# Tuning a minibinder against a gamma carbonic anhydrase family protein

The target is a gamma carbonic anhydrase family protein from Alphaproteobacteria. Its binding site combines a helix bearing acidic and aromatic side chains with largely nonpolar strands and loops. The binder is a helical protein of 68 residues.

Target sequence: MIIEFEEKKPVIADDIFVAPTAAVIGDVSIGEGSSVWFGAVIRGDYGPIRIGSGCSIQDNVVIHVNHSSDGLVFPTIIEDDCIIGHGAVIEGCRLGKGCLIGMNAVILPKASLGEGCVVAAGSVIKTGEEIPPYSLLAGTPAIIKRTFDGPSDDLTWAVSEYRQLSVKYQSRSKIITSKRGSL

Starting binder: SDREELYALARRYGEPLEILVAAYELADVDSEEEVREVLRRDPAIAELMSEEDILRVWELAKRIYGRR

All structures and binding effects here are computed, not measured. Each round modifies the best design so far, called the reference, and is compared with it. Substitutions are always in the binder, and residues numbered above 68 belong to the target.

## Round 1

Q: Arg11 forms a salt bridge with target Glu161, and Val21 rests on Val118 and Ala120. What do arginine 11 to glutamate and valine 21 to isoleucine do?

A: Predicted affinity rises, and both carry forward. Glu11 hydrogen-bonds to Trp157, though it sits near the like-charged Glu161. Ile21 keeps valine's partners. The new bond or the extra nonpolar bulk may outweigh the lost salt bridge.

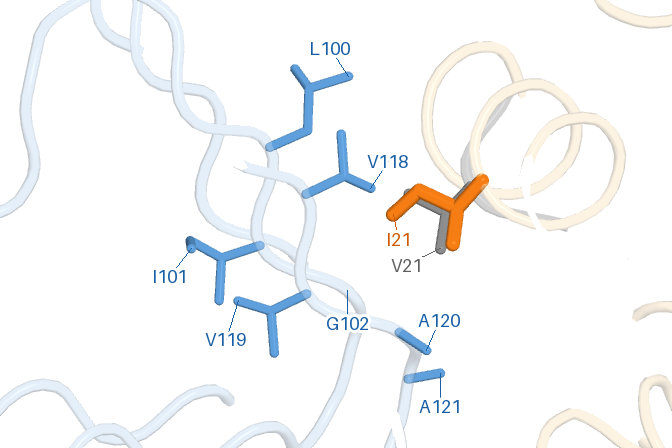
Valine 21 to isoleucine near Val118 and Ala120, with the old side chain gray, the new one orange and target residues blue. Only one of the repeated predictions is pictured each time, with dashes for its possible hydrogen bonds; only those that persist from model to model count as bonds in the text.

## Round 2

Q: Glu25 lies against target Ala120, while Ala27 grazes Arg146. What about glutamate 25 to arginine and alanine 27 to leucine?

A: Computed binding goes down sharply. Leu27 reaches Arg146, but Arg25 makes only glancing contact, and Tyr7 and Glu11 lose hydrogen bonds. The larger side chains may shift the whole binder.

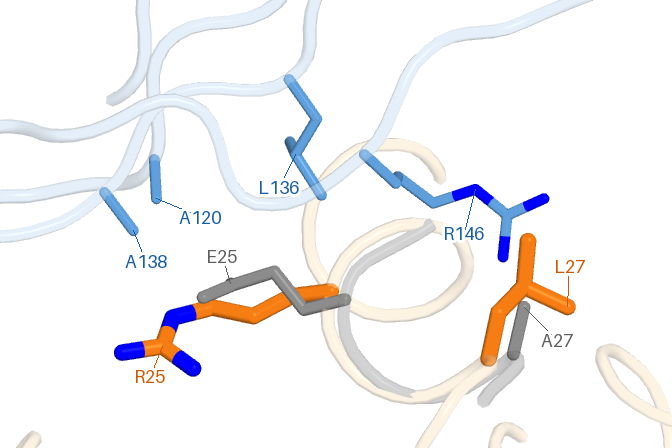
Glutamate 25 to arginine and alanine 27 to leucine, with target Ala120 and Arg146.

## Round 3

Q: Pro16 nestles against target Trp157, Glu161 and Tyr162, and Asp28 pairs with Arg146. How do proline 16 to methionine and aspartate 28 to glycine fare?

A: They bring a large predicted loss. Met16 keeps proline's partners, but Gly28 cannot form the salt bridge, and Leu20 slips off Trp157. Lost charge pairing and added flexibility are both plausible causes.

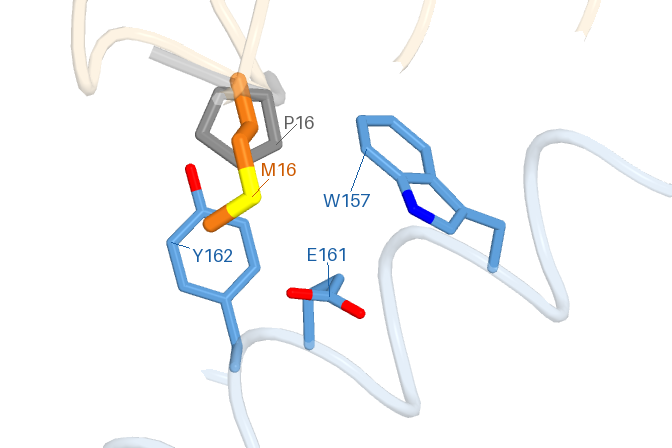
Proline 16 to methionine beside target Trp157, Glu161 and Tyr162.

## Round 4

Q: Asp42 only brushes target Met103 and Ala121, and Leu48 has no lasting target contact. What follows from aspartate 42 to tyrosine and leucine 48 to arginine?

A: The pair is computed to be favorable and joins the reference. Tyr42 lies against Ala121 and hydrogen-bonds to its backbone, which Arg41 now also binds. Arg48 stays off the interface, so this new anchor is the likelier explanation.

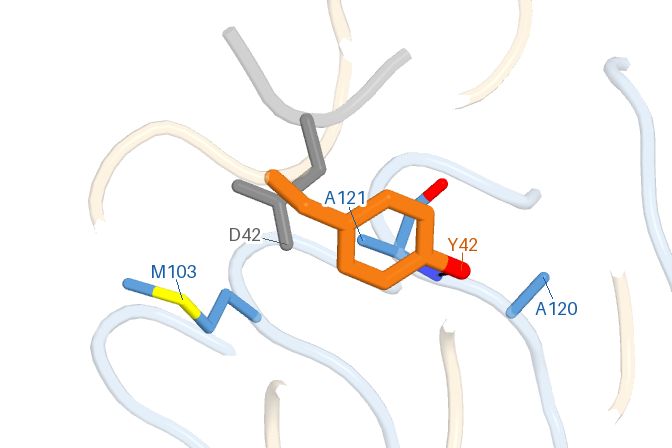
Aspartate 42 to tyrosine near target Met103 and Ala121.

## Round 5

Q: Glu11 touches target Trp157 and Glu161, and Leu20 leans on Asp154. What happens with glutamate 11 to glutamine and leucine 20 to glutamate?

A: Predicted affinity falls steeply. No reliable bound structure emerges, so the contacts are unknown. Placing a negative charge beside Asp154 could well be costly.

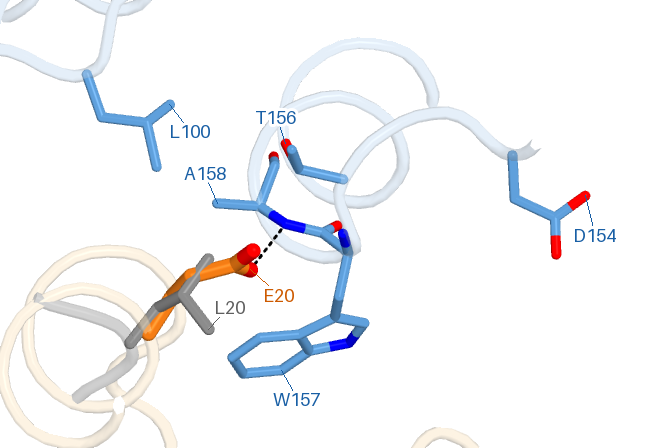
Leucine 20 to glutamate, with target Asp154 and Trp157.

## Round 6

Q: Arg3 forms a salt bridge with target Asp154. Tyr7 hydrogen-bonds to that residue's side chain and backbone and covers Trp157. What about arginine 3 to glutamine and tyrosine 7 to leucine?

A: The result is a large predicted loss. Leu7 still meets Asp154 and Trp157 but has no hydroxyl to bond with, and Gln3 gives up the salt bridge. Asp154 appears to need polar partners.

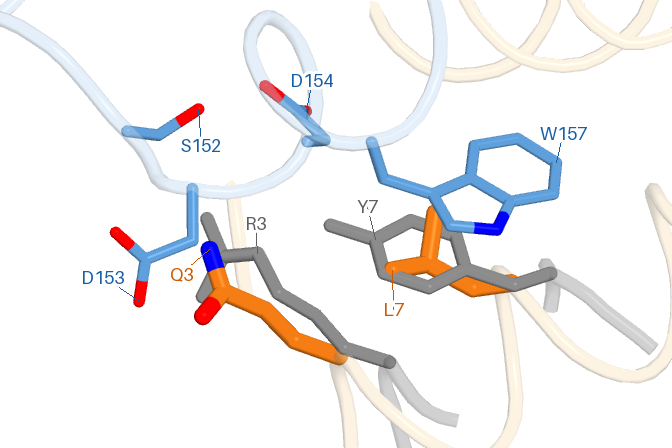
Tyrosine 7 to leucine and arginine 3 to glutamine, near target Asp154 and Trp157.

## Round 7

Q: Tyr7 spans target Asp154 and Trp157, while Glu25 meets Ala120. How do tyrosine 7 to asparagine and glutamate 25 to aspartate compare?

A: Computed binding drops far below the reference, and the binder's placement becomes uncertain. Both replacements are shorter and may fail to reach their partners.

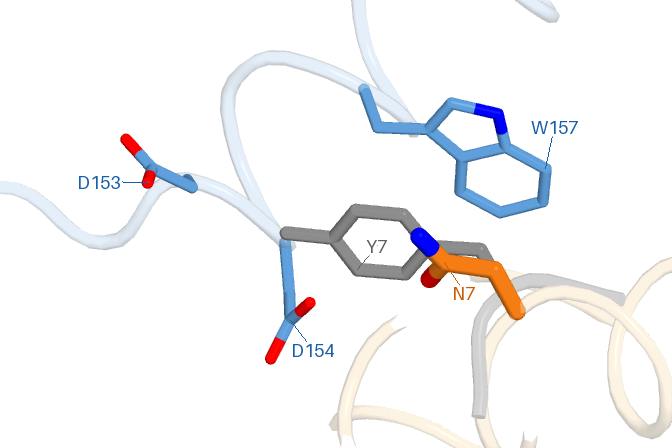
Tyrosine 7 to asparagine beside target Asp154 and Trp157.

## Round 8

Q: Tyr7 bonds to target Asp154, and Leu17 sits among Ile83, Leu100 and Tyr162. What comes of tyrosine 7 to arginine and leucine 17 to alanine?

A: Predicted affinity falls. Arg7 forms a salt bridge with Asp154 and still touches Trp157, but loses tyrosine's bond to the target backbone. Ala17 keeps its backbone hydrogen bond to Tyr162 yet misses Leu100, probably leaving that nonpolar patch underfilled.

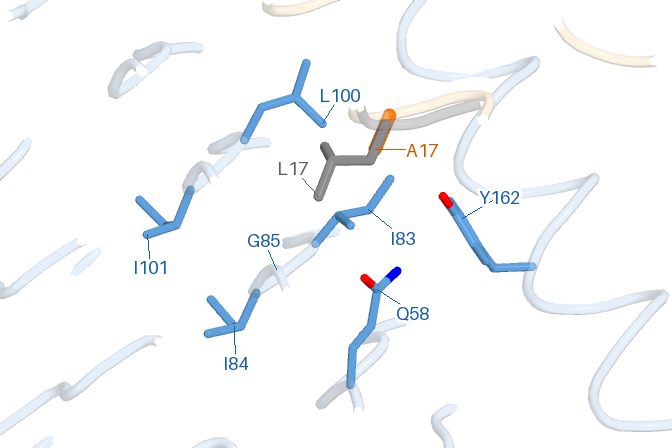
Leucine 17 to alanine among target Ile83, Leu100 and Tyr162.

## Round 9

Q: Tyr24 covers target Val118, Leu136 and Phe148, and both it and Tyr65 hydrogen-bond to Asp154. What do tyrosine 24 to alanine and tyrosine 65 to phenylalanine do?

A: Together they are computed to be unfavorable. Both hydrogen bonds to Asp154 vanish, and Ala24 falls short of Val118. Lost bonding, thinner packing or both could be responsible.

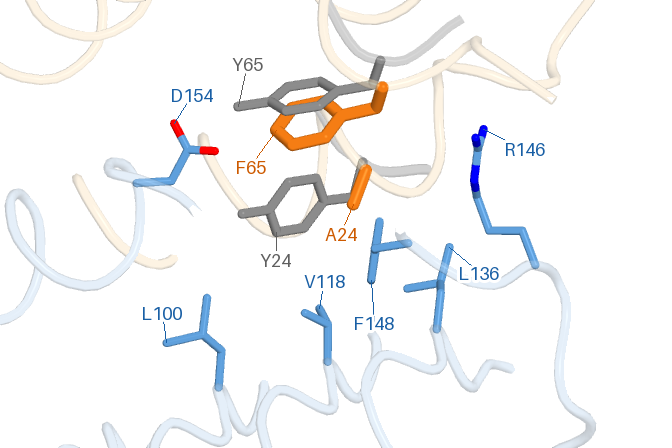
Tyrosine 24 to alanine and tyrosine 65 to phenylalanine, with target Val118, Phe148 and Asp154.

## Round 10

Q: Arg41 and Tyr42 both hydrogen-bond to the backbone of target Ala121. What about arginine 41 to methionine and tyrosine 42 to tryptophan?

A: There is a predicted loss. Trp42 contacts Met103 and Ala121, while Met41 hardly reaches the target. Neither keeps its hydrogen bond, and extra ring surface apparently does not compensate.

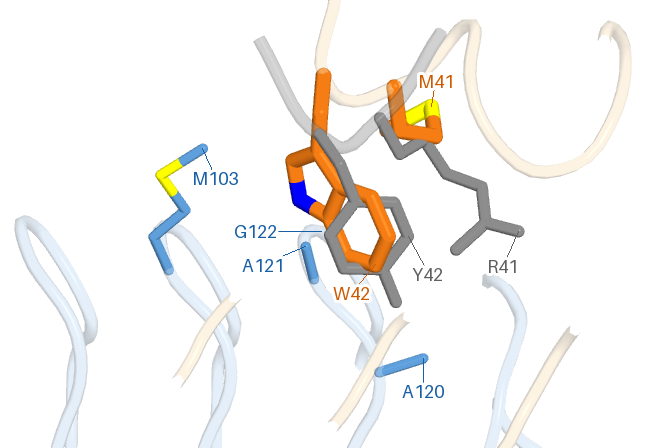
Tyrosine 42 to tryptophan and arginine 41 to methionine, near target Met103 and Ala121.

## Round 11

Q: Tyr7 engages target Asp154 and Trp157, and Ile21 now rests on Leu100 and Val118. How do tyrosine 7 to lysine and isoleucine 21 to methionine fare?

A: Computed binding goes down heavily, with no dependable model of the complex. Flexible chains replace a rigid ring and a branched side chain, which may loosen the fit.

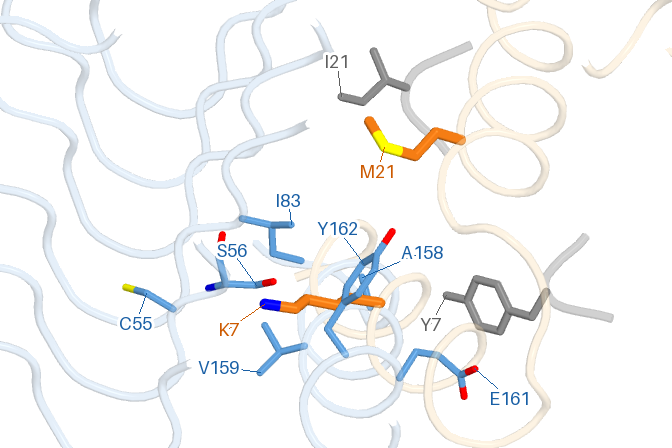
Isoleucine 21 to methionine and tyrosine 7 to lysine, overlaid on the earlier design's pose, with target Ile83, Glu161 and Tyr162.

## Round 12

Q: Glu18 lies along target Met103, and Tyr42 bonds to Ala121. What follows from glutamate 18 to lysine and tyrosine 42 to phenylalanine?

A: Predicted affinity falls a long way. Both new residues merely skim the target, Arg41 loses its hydrogen bond, and Ile21 leaves Leu100 and Val118. The missing hydroxyl or the charge reversal may lift this side of the binder.

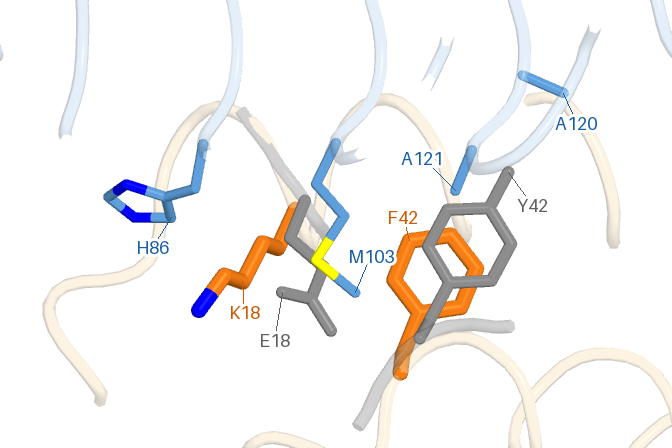
Tyrosine 42 to phenylalanine and glutamate 18 to lysine, with target His86, Met103 and Ala121.

## Round 13

Q: Tyr24 contacts target Val118, Leu136, Phe148 and Asp154, while Ala46 has no stable partner on the target. What about tyrosine 24 to methionine and alanine 46 to arginine?

A: This is a predicted gain, and both carry forward. Met24 retains Val118 and Phe148 without bonding to Asp154, and Arg46 makes no lasting contact. The contacts alone don't explain the gain, but alongside round 9 they suggest that nonpolar reach matters more at position 24 than a hydroxyl.

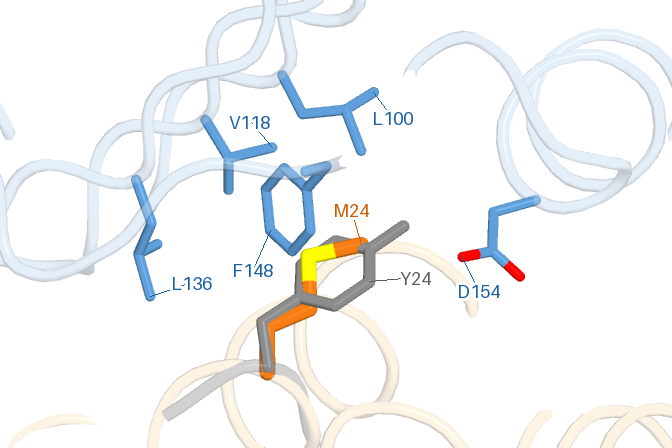
Tyrosine 24 to methionine near target Val118, Phe148 and Asp154.

## Round 14

Q: Neither Glu32 nor Arg68 holds on to the target. What do glutamate 32 to proline and arginine 68 to asparagine do?

A: Computed binding is essentially unchanged, so the reference stays. Both replacements remain clear of the interface, which probably explains the tolerance.

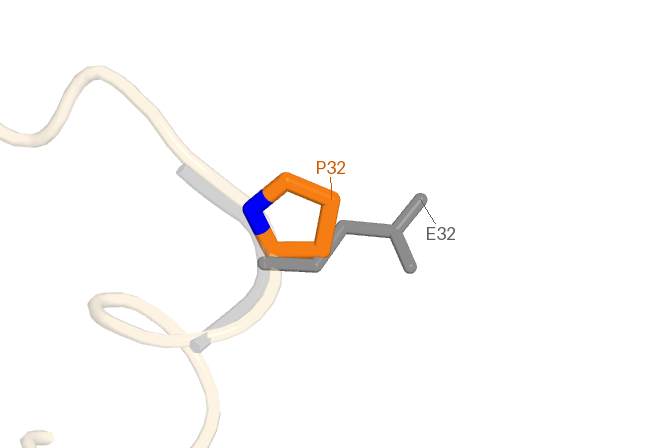
Glutamate 32 to proline, with no target residue close enough to draw.

## Round 15

Q: Arg3 pairs with target Asp154, and Leu20 sits against Asp154 and Trp157. How do arginine 3 to alanine and leucine 20 to phenylalanine compare?

A: They are computed to be strongly unfavorable. Phe20 additionally reaches Ala158, but the salt bridge disappears and Glu11 loses its hold on Trp157 and Glu161. Crowding by the ring may compound the lost charge pair.

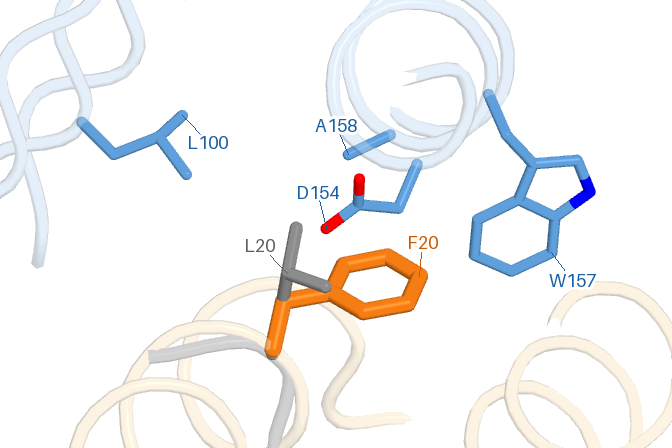
Leucine 20 to phenylalanine beside target Asp154, Trp157 and Ala158.

## Round 16

Q: Glu18 touches target Met103, and Arg41 bonds to Ala121. What happens with glutamate 18 to phenylalanine and arginine 41 to glutamate?

A: A large predicted loss follows. Phe18 contacts His86 and Met103, but both Glu41 and Tyr42 lack the hydrogen bond to Ala121. Unlike arginine, glutamate cannot donate to a backbone carbonyl, which may undo this anchor.

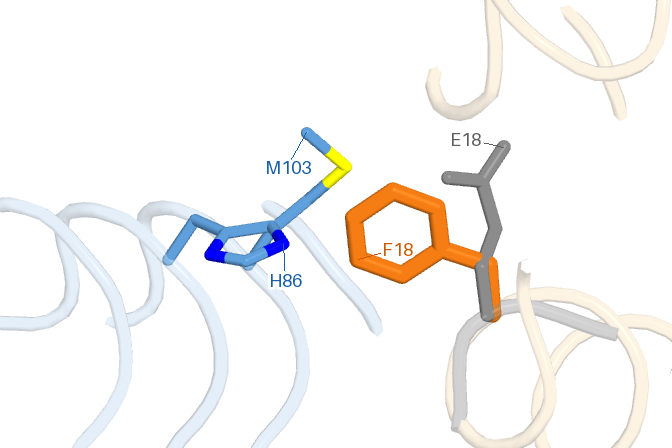
Glutamate 18 to phenylalanine near target His86 and Met103.

## Round 17

Q: Leu20 meets target Asp154 and Trp157, while Ile21 meets Leu100 and Val118. What about leucine 20 to arginine and isoleucine 21 to tyrosine?

A: Predicted affinity falls sharply, and no trustworthy binding arrangement is found. These central positions may lack room for bigger, more polar side chains.

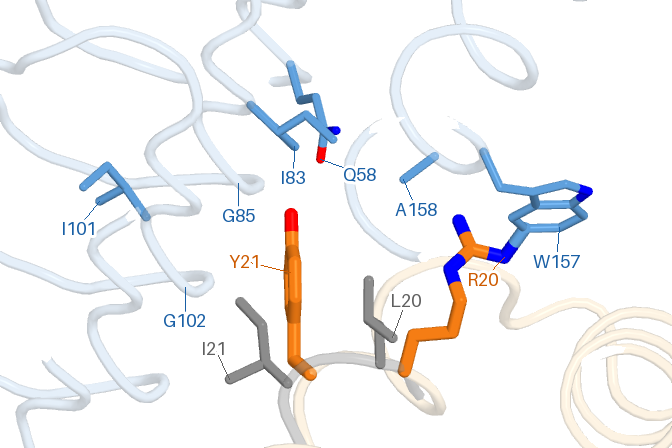
Isoleucine 21 to tyrosine and leucine 20 to arginine, with target Ile83, Trp157 and Ala158.

## What this target wants

The best design comes from round 13 and carries Glu11, Ile21, Met24, Tyr42, Arg46 and Arg48. Its interface is modelled with confidence, and its predicted binding is far better than at the start.

Final binder: SDREELYALAERYGEPLEILIAAMELADVDSEEEVREVLRRYPAIRERMSEEDILRVWELAKRIYGRR

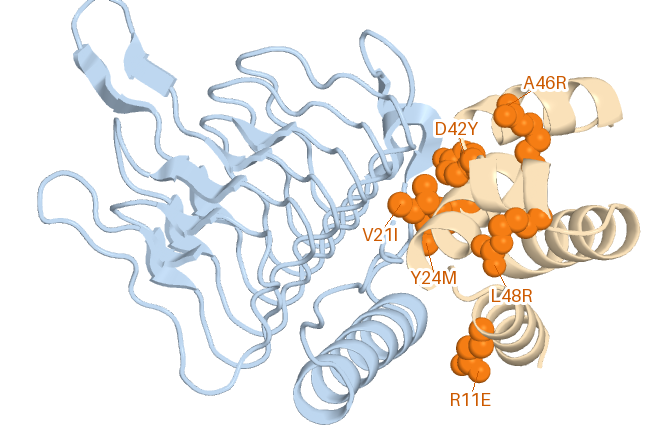
The final complex, with the target pale blue, the binder pale orange and side chains that differ from the start as orange spheres.

Because substitutions come in pairs, individual preferences remain inferences. The predictions favor a nonpolar center of moderate bulk: Pro16 and Leu20 against target Trp157, Leu17 against Ile83, Leu100 and Tyr162, and Ile21 and Met24 over Val118.

Around that center, they favor well-placed polar groups. Arg3, Tyr7 and Tyr65 bind target Asp154, Glu11 bonds to Trp157, Asp28 pairs with Arg146, and Arg41 and Tyr42 grip the Ala121 backbone. Every pair that replaces Tyr7, Glu18 or Glu25 brings a predicted loss.

The predictions argue against charge or aromatic bulk at binder positions 20 and 21, alanine at 17 or 24, and removing the groups that anchor the binder to target Asp154 and Ala121.